Student: The target is the Bacteriophage T5 Orf172 DNA-binding domain-containing protein from Mycena: MHSLLRAALRAPPSPSDKAGTFYMYEIRPRQPNRPVRRAQAKLGRAKDPLKRKVQWFRKCRGQRQRWWCYWRVPFAAKFERLIHLHFKLRGAWLGRQPCDFCPTKHQEKYDLEACGGRAGVRAAVELYLGLLRWRILRVDM

The starting binder is this nanobody: QVQLQESGGGLVQAGGSLRLSCAASGSLSSNDVVGWYRQAPGKQREFVAISDSVISGAAGSVKGRFTISRDNAKNTVYLQMNSLEPEDTAVYYCNVGRGFREYWGQGTQVTVSA

Predicted complex (target, then binder):
């Protein structure tokens, strides 16, 4: 196990960390049949995942979200940082990039192929929940 | 396209051990995400173990009893299952994630008697 991952697993959550959700979705064009150069996933946290889904839908009008699932977690900021570290270490992080569909530079986007696909993302998330001894409270969408 | 074939399932007494194998057609890459899942009757399919280029491990419910491994020369993924309990009874599935593709085997039955 990478020393950075071990340290992130062992670090206590910050005092301001709160229960919330960790979510993943695939970024898709709203236009049917528009070719995509690279399948991309967004991995993030929210207190209310349905509200977050609406917020992103309104902000990025040229794209839609194919939500796979989210998990309820006791310390959402810690979990988000751990999962981002994991996929950065896999080389899947796309960096801070301009969006083709809105003025926002998104920084939580990942190359889905480099993540190992939807199953690979889900399995990695659930492995870390087990390592933290947190219940797996997944909501499939 | 990758084809996966599980083997090694069967009937075993509680406390016993089994080793599951998953033969893959073609070469497995270190970038492939390999894993094991299981489904008991009336339950949803659940994660058992995963191995990728960053981490290998098993679900908390089987941690310390089940170990995932791979043999790249044989293009085979293994699940060593020790200290088996009746609650481990399920169909076990091998899974490989490669690029945009996800591949599943047909499954192998594991039955643990009291």
């Amino acid at each position: 196990m990478h020393s950075l991952l071990r340290a992130a697993l062992r670090a206590p959550p910050s005092p301001s960390d709160k229960a919330g959700t960790f979510y993943m979705y695939e970024i898709r064009p709203r236009q049917p049949n528009r070719p995509v150069r690279r399948a991309q996933a967004k991995l993030g946290r929210a207190k209310d995942p349905l509200k977050r889904k609406v917020q992103w839908f309104r902000k990025c009008r040229g794209q839609r979200q194919r939500w796979w699932c989210y998990w309820r977690v006791p310390f959402a900021a810690k979990f988000e940082r751990l999962i981002h570290l994991h996929f950065k270490l896999r080389g899947a992080w796309l960096g801070r990039q301009p969006c083709d569909f809105c003025p926002t530079k998104h920084q939580e986007k990942y190359d889905l192929e480099a993540c190992g696909g939807r199953a690979g993302v889900r399995a990695a998330v659930e492995l870390y929940l087990g390592l933290l001894r947190w219940r797996i409270l997944r909501v499939d969408m | 396209q990758v084809q996966l074939q599980e083997s090694g399932g069967g009937l075993v007494q509680a406390g016993g051990s089994l080793r599951l194998s998953c033969a893959a057609s073609g070469s497995l890459s270190s970038n492939d995400v390999v894993g094991w899942y299981r489904q008991a009757p009336g339950k949803q399919r659940e994660f058992v173990a995963i191995s990728d280029s960053v981490i290998s491990g098993a679900a908390g419910s089987v941690k310390g009893r089940f170990t995932i491994s791979r043999d790249n020369a044989k293009n085979t993924v293994y699940l060593q299952m020790n200290s088996l309990e009746p609650e481990d009874t399920a169909v076990y599935y091998c899974n490989v994630g490669r690029g945009f593709r996800e591949y599943w085997g047909q499954g192998t039955q594991v039955t643990v008697s009291a």

Tutor: All the structures and binding effects here are computed rather than measured, so they may be mistaken.

Student: The first swap is N31G in CDR1, numbering sequentially along each chain. The backbone of N31 hydrogen-bonds to the target's R90. Does N31G reduce affinity?

Tutor: No, predicted affinity stays about the same. Glycine makes the same bond, which probably needs no help from the side chain. The starting design remains our template, the best design so far.

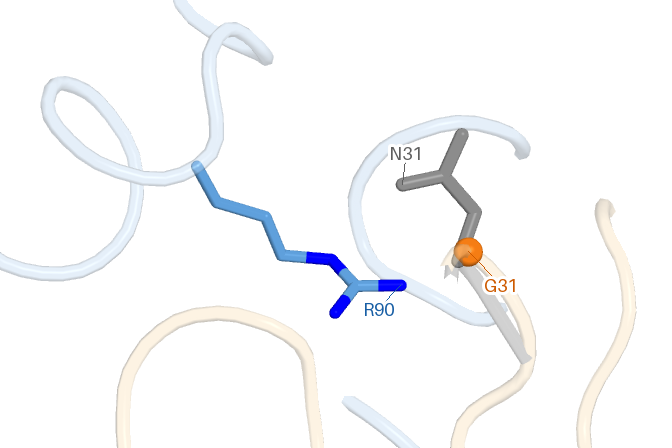
N31G beside target R90, with the old side chain gray, the new residue orange and the target blue. Dashes in these pictures mark polar contacts in a single prediction; only those that persist from model to model count as bonds in the text.

Student: G99 in CDR3 grazes the target's L112, E113, G116 and G117. Does G99R strengthen or weaken the complex?

Tutor: It is predicted to weaken it, so G99 stays. No reliable binding arrangement emerges. Although arginine could in principle pair with E113, there may be too little room for it.

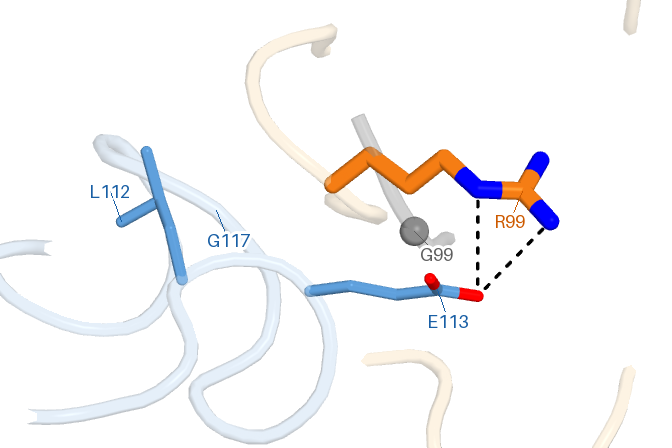
G99R with target L112, E113 and G117.

Student: V54 in CDR2 rests against H86, L89 and R90 on a target helix. Is binding preserved with V54Q?

Tutor: No, predicted binding drops sharply, and the template is unchanged. The variant cannot be placed with confidence. Valine probably suits the nonpolar surface of L89 and its neighbours better than a longer, polar glutamine does.

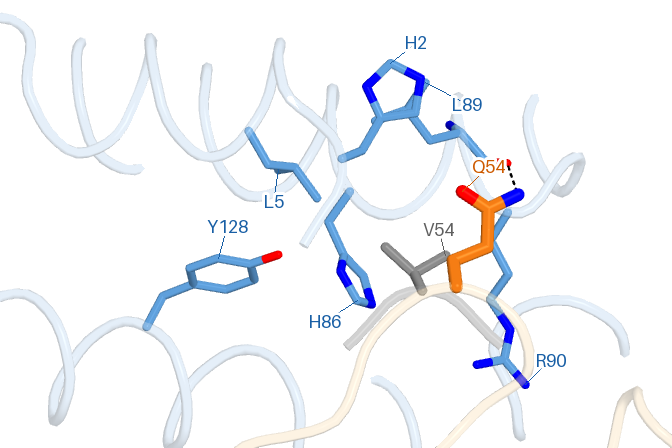
V54Q among target residues including H86, L89 and R90.

Student: Next is I55L+R98K+R101N. I55 lies against the target's L127 and Y128, while R98 and R101 make no lasting contact. Does this bring stronger binding?

Tutor: Yes, stronger binding is predicted, and this becomes the template. L55 keeps both contacts and also reaches the target's M1 and L131. Leucine's different branching may fit this hydrophobic patch better. K98 and N101 still make no lasting contact, but the swaps arrive together, so none can take the credit alone.

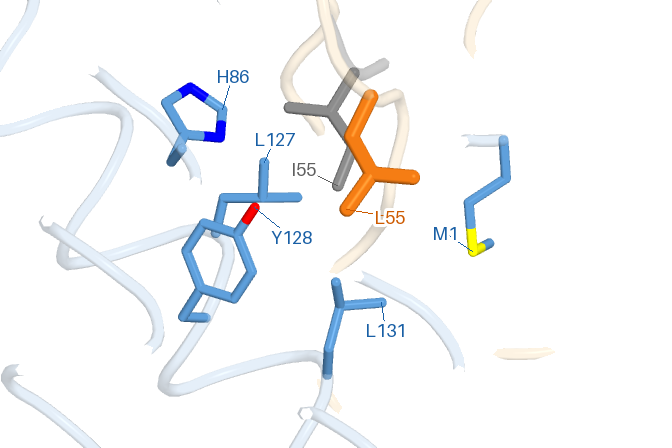
I55L with target M1, H86, L127, Y128 and L131.

Student: I50 in CDR2 sits against the target's A123. Does I50P reduce affinity?

Tutor: Yes, predicted affinity falls a long way, so I50 stays. The binder's position becomes uncertain. Proline restricts the backbone and lacks an amide hydrogen, so it may distort CDR2 as well as giving up isoleucine's packing.

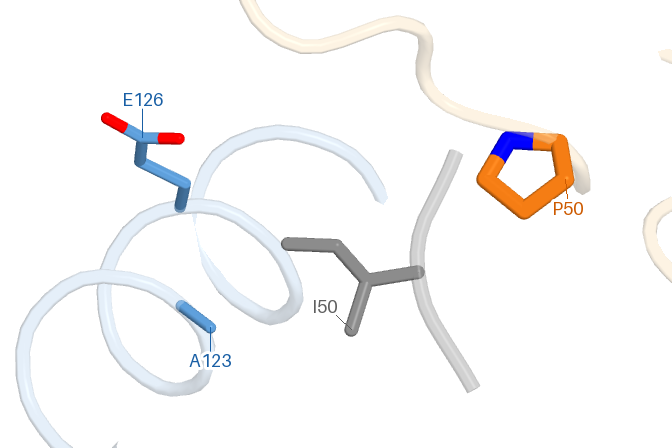
I50P overlaid on the earlier design's pose, near target A123 and E126.

Student: What about V54F+L55Y+A58Q? On the target, V54 touches H86, L89 and R90; L55 touches M1, L127, Y128 and L131; and A58 skims G130 and L131. Is the complex strengthened or weakened?

Tutor: Greatly weakened, by prediction, and the template stands. There is no dependable structure to inspect. Two aromatic rings could crowd a surface that suits smaller aliphatic side chains, though the glutamine may contribute too.

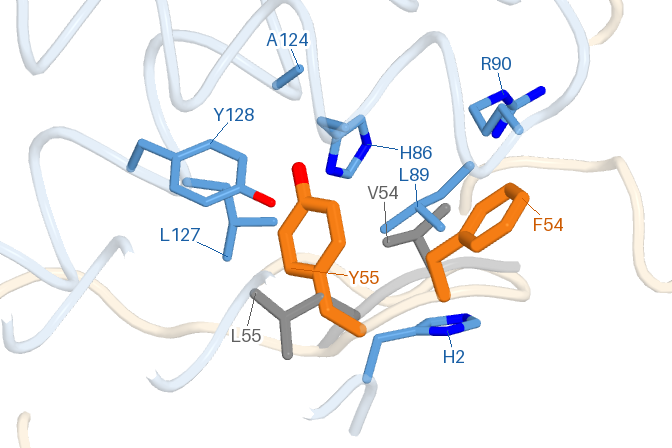
V54F+L55Y overlaid on the earlier pose, with target residues including H86, L89, R90, L127 and Y128.

Student: In the template, I50 meets target A123, S56 brushes target L127, and G99 shares a backbone-to-backbone hydrogen bond with target G117. Is binding preserved with I50N+S56G+G99E?

Tutor: No, it is expected to be much reduced, with no clear docking position, and all three swaps are dropped. Asparagine makes a hydrophobic contact polar, glycine may loosen CDR2, and glutamate may repel the target's E113. Any of these could be responsible.

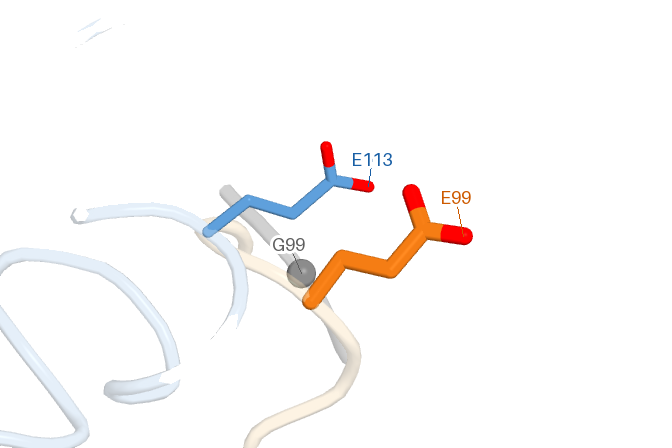
G99E overlaid on the earlier pose, beside target E113.

Student: N95 in CDR3 only just reaches the target's R122. Does N95D give stronger binding than the template?

Tutor: No, modelled binding weakens greatly, so N95 stays. A salt bridge to R122 looks plausible, but no trustworthy complex emerges, and the slight original contact doesn't explain the loss.

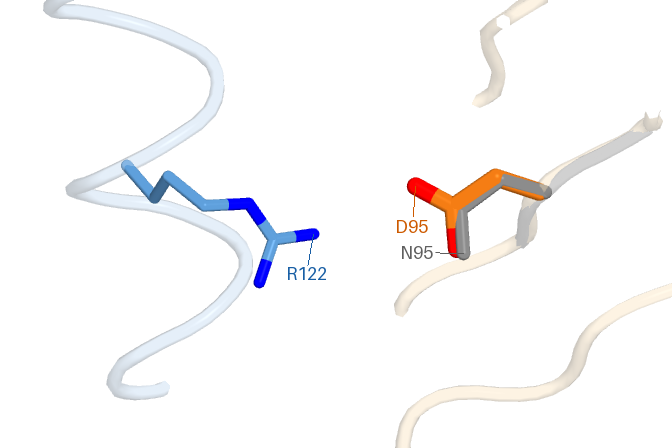
N95D overlaid on the earlier pose, beside target R122.

Student: N31V+G99D changes two residues that bond through their backbones, N31 to target R90 and G99 to target G117. Does it reduce affinity?

Tutor: Yes, a large reduction is predicted, and neither swap is kept. The binding geometry is unresolved. With arginine, glutamate and now aspartate at 99 all appearing in poorer designs, I suspect a need for glycine's small size or flexibility, whatever the charge. N31V could also hurt.

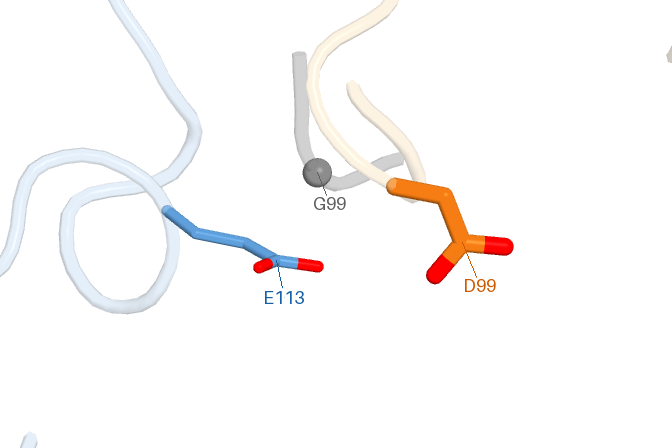
G99D overlaid on the earlier pose, near target E113.

Student: Then comes N31Y+D52Q. N31 has its backbone bond to target R90, while D52 hydrogen-bonds to target H86 and lies against R90 in a salt bridge. Does the pair strengthen or weaken the complex?

Tutor: It weakens the predicted complex severely, so the template holds. No convincing arrangement is found. Neutral glutamine cannot form the salt bridge, a likely cost, though the effect of tyrosine's bulk can't be separated from it.

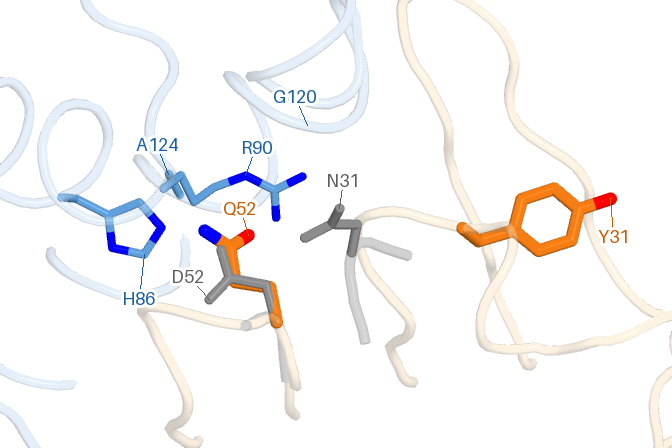
N31Y+D52Q overlaid on the earlier pose, with target H86, R90, G120 and A124.

Student: Is binding preserved with I50Y+V54Y+A59R? On the target, I50 contacts A123, V54 contacts H86, L89 and R90, and A59 grazes G130.

Tutor: No, computed binding is far weaker, the placement is unreliable, and the swaps are discarded. All three enlarge a side chain, so crowding could hold CDR2 away from the target's helices.

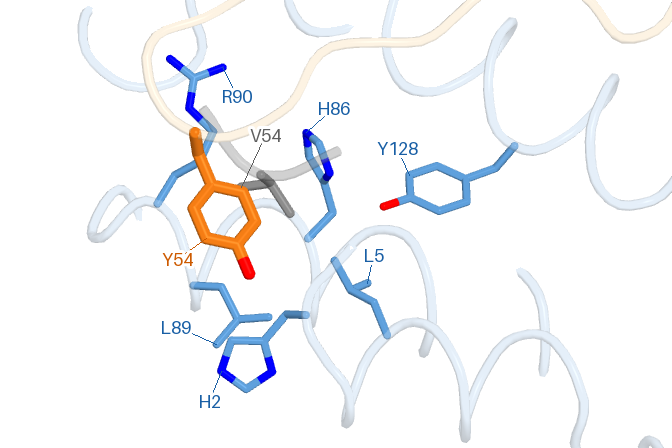
V54Y among target residues including L5, H86, L89 and R90.

Student: G57 in CDR2 lightly touches the target's L127 and L131. Does G57A bring stronger binding?

Tutor: No, predicted binding is much weaker, and the template keeps G57 this round. The variant has no well-defined position on the target. Perhaps this version of the loop cannot accommodate the methyl group, but the contacts don't settle it.

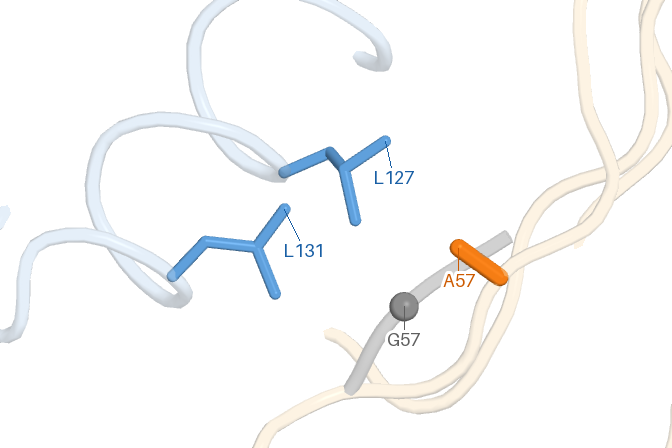
G57A with target L127 and L131.

Student: F100 in CDR3 leans on the target's A39, L112 and E113. Does F100V reduce affinity?

Tutor: No, it raises predicted affinity greatly and gives us a new template. V100 loses A39 but keeps L112 and E113, and the binder's framework residue Y37 gains a hydrogen bond to target R122. The smaller hydrophobic side chain may let the whole nanobody seat better.

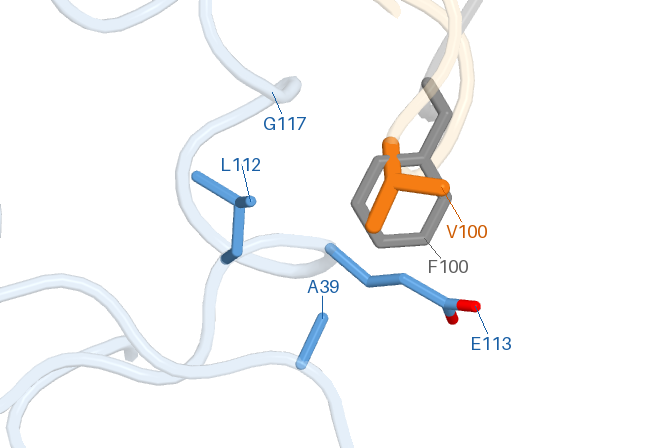
F100V with target A39, L112, E113 and G117.

Student: Now V54I+G57A. V54 still touches target H86, L89 and R90, and G57 skims target L127. Does this strengthen or weaken the complex?

Tutor: It is predicted to strengthen it, and both swaps enter the template. I54 keeps valine's partners, and A57 settles against L127. The binder's I50 gains target A124, while L55 trades target M1 and Y128 for H86. Since G57A alone fares badly on the earlier template, its effect seems to depend on context. I54, V100 or both may shift the fit enough to admit the methyl group.

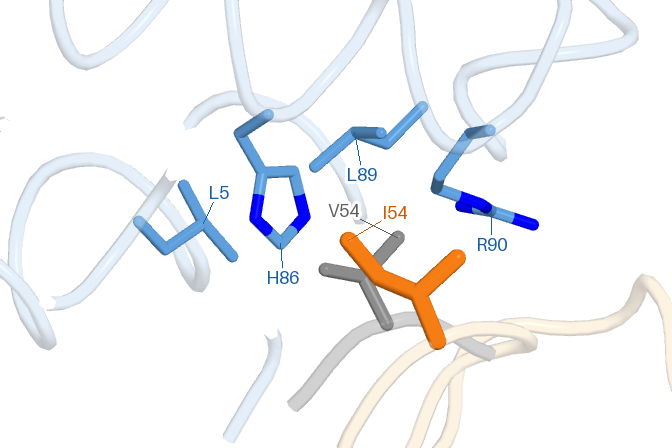
V54I with target L5, H86, L89 and R90.

Student: S53 in CDR2 hydrogen-bonds to the target's R90. Is binding preserved with S53G?

Tutor: No, it is heavily reduced in the prediction, so S53 stays. G53 makes no stable contact, and the binder's F47, I50 and L55 lose target A123, A124 and H86 respectively. New hydrogen bonds, from binder Y37 to target E126 and from the D52 backbone to R90, apparently don't compensate. Serine probably both holds R90 and steadies the loop.

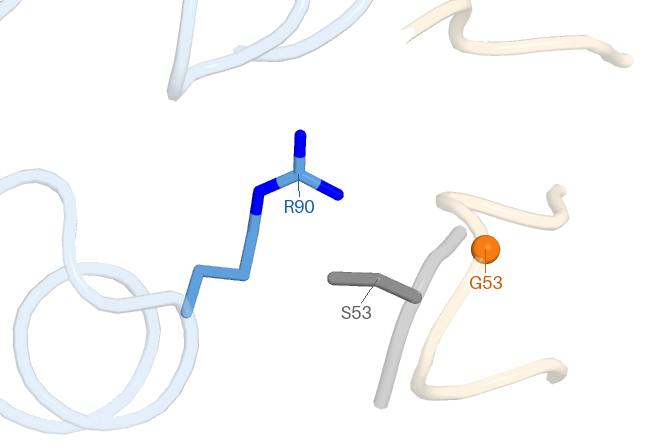
S53G beside target R90.

Student: I54V+K98R restores two starting residues. I54 rests on target H86, L89 and R90, and K98 brushes target G116. Does stronger binding result?

Tutor: No, expected binding weakens greatly, and the template is retained. Both positions keep their partners, yet the binder's F47 and I50 lose target A123 and A124, and S53 loses its bond to R90. Isoleucine's extra carbon may help position CDR2. That would fit both designs pairing V54 with A57 faring poorly, although K98R can't be excluded.

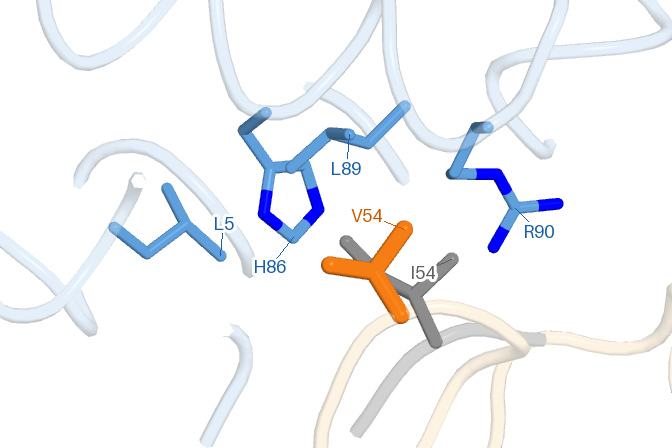
I54V with target L5, H86, L89 and R90.

Student: D52 has its hydrogen bond to target H86 and salt bridge with R90, and G99 its backbone bond to target G117. Does D52N+G99R reduce affinity?

Tutor: Yes, predicted affinity drops steeply, no credible complex emerges, and neither swap is kept. Asparagine has roughly aspartate's shape without the charge that attracts R90. But G99R is already unfavorable alone on the starting design, so the cost of D52N is uncertain.

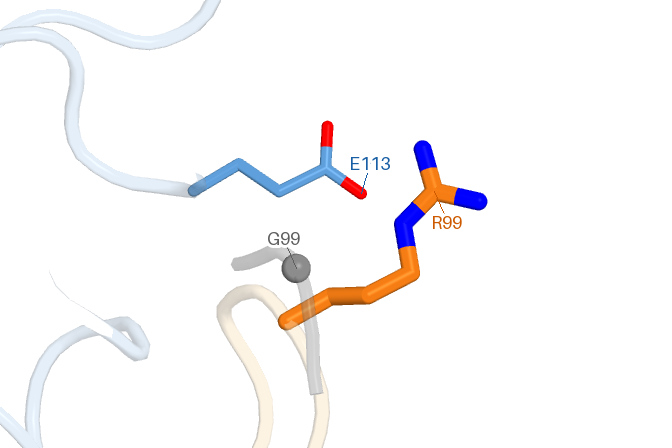
G99R beside target E113.

Student: Which design comes out best overall?

Tutor: The one carrying V54I+L55 in place of the starting V54 and I55, along with four other changes: in full, V54I+I55L+G57A+R98K+F100V+R101N. It is predicted to bind far better than the start, and its interface is modelled with confidence: QVQLQESGGGLVQAGGSLRLSCAASGSLSSNDVVGWYRQAPGKQREFVAISDSILSAAAGSVKGRFTISRDNAKNTVYLQMNSLEPEDTAVYYCNVGKGVNEYWGQGTQVTVSA

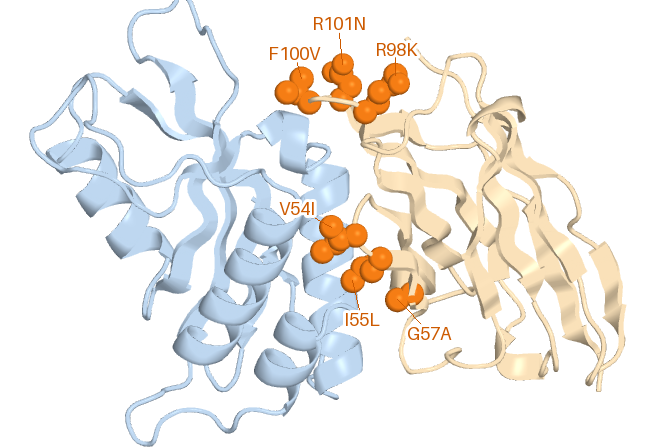
The whole final complex, with the target pale blue, the binder pale orange and the side chains that differ from the start as orange spheres.

Student: So what does this target want from a binder?

Tutor: The predictions favor polar partners around the target's R90: the binder's N31 backbone, a serine at 53, and an aspartate at 52, which supplies the salt bridge and also bonds to target H86. Beside them, they favor aliphatic side chains against the target's helices, with I54 on H86, L89 and R90, I50 on A123, A124 and L127, and L55 on H86 and L127. Alanine at 57 also meets L127, but appears in an improved design only alongside I54 and V100.

In CDR3, they favor glycine at 99, bonding to the backbone of target G117, and a compact valine at 100 against target L112. Other binder residues contribute contacts but are never swapped: V33 and F47 add packing, Y37 bonds to target R122, and E102 forms salt bridges with target R118 and R122.

Single swaps argue against proline at 50, glycine at 53, glutamine at 54, aspartate at 95 and arginine at 99. Less directly, the combined swaps suggest avoiding aromatic rings at 50, 54 and 55, acidic residues at 99, and loss of the negative charge at 52.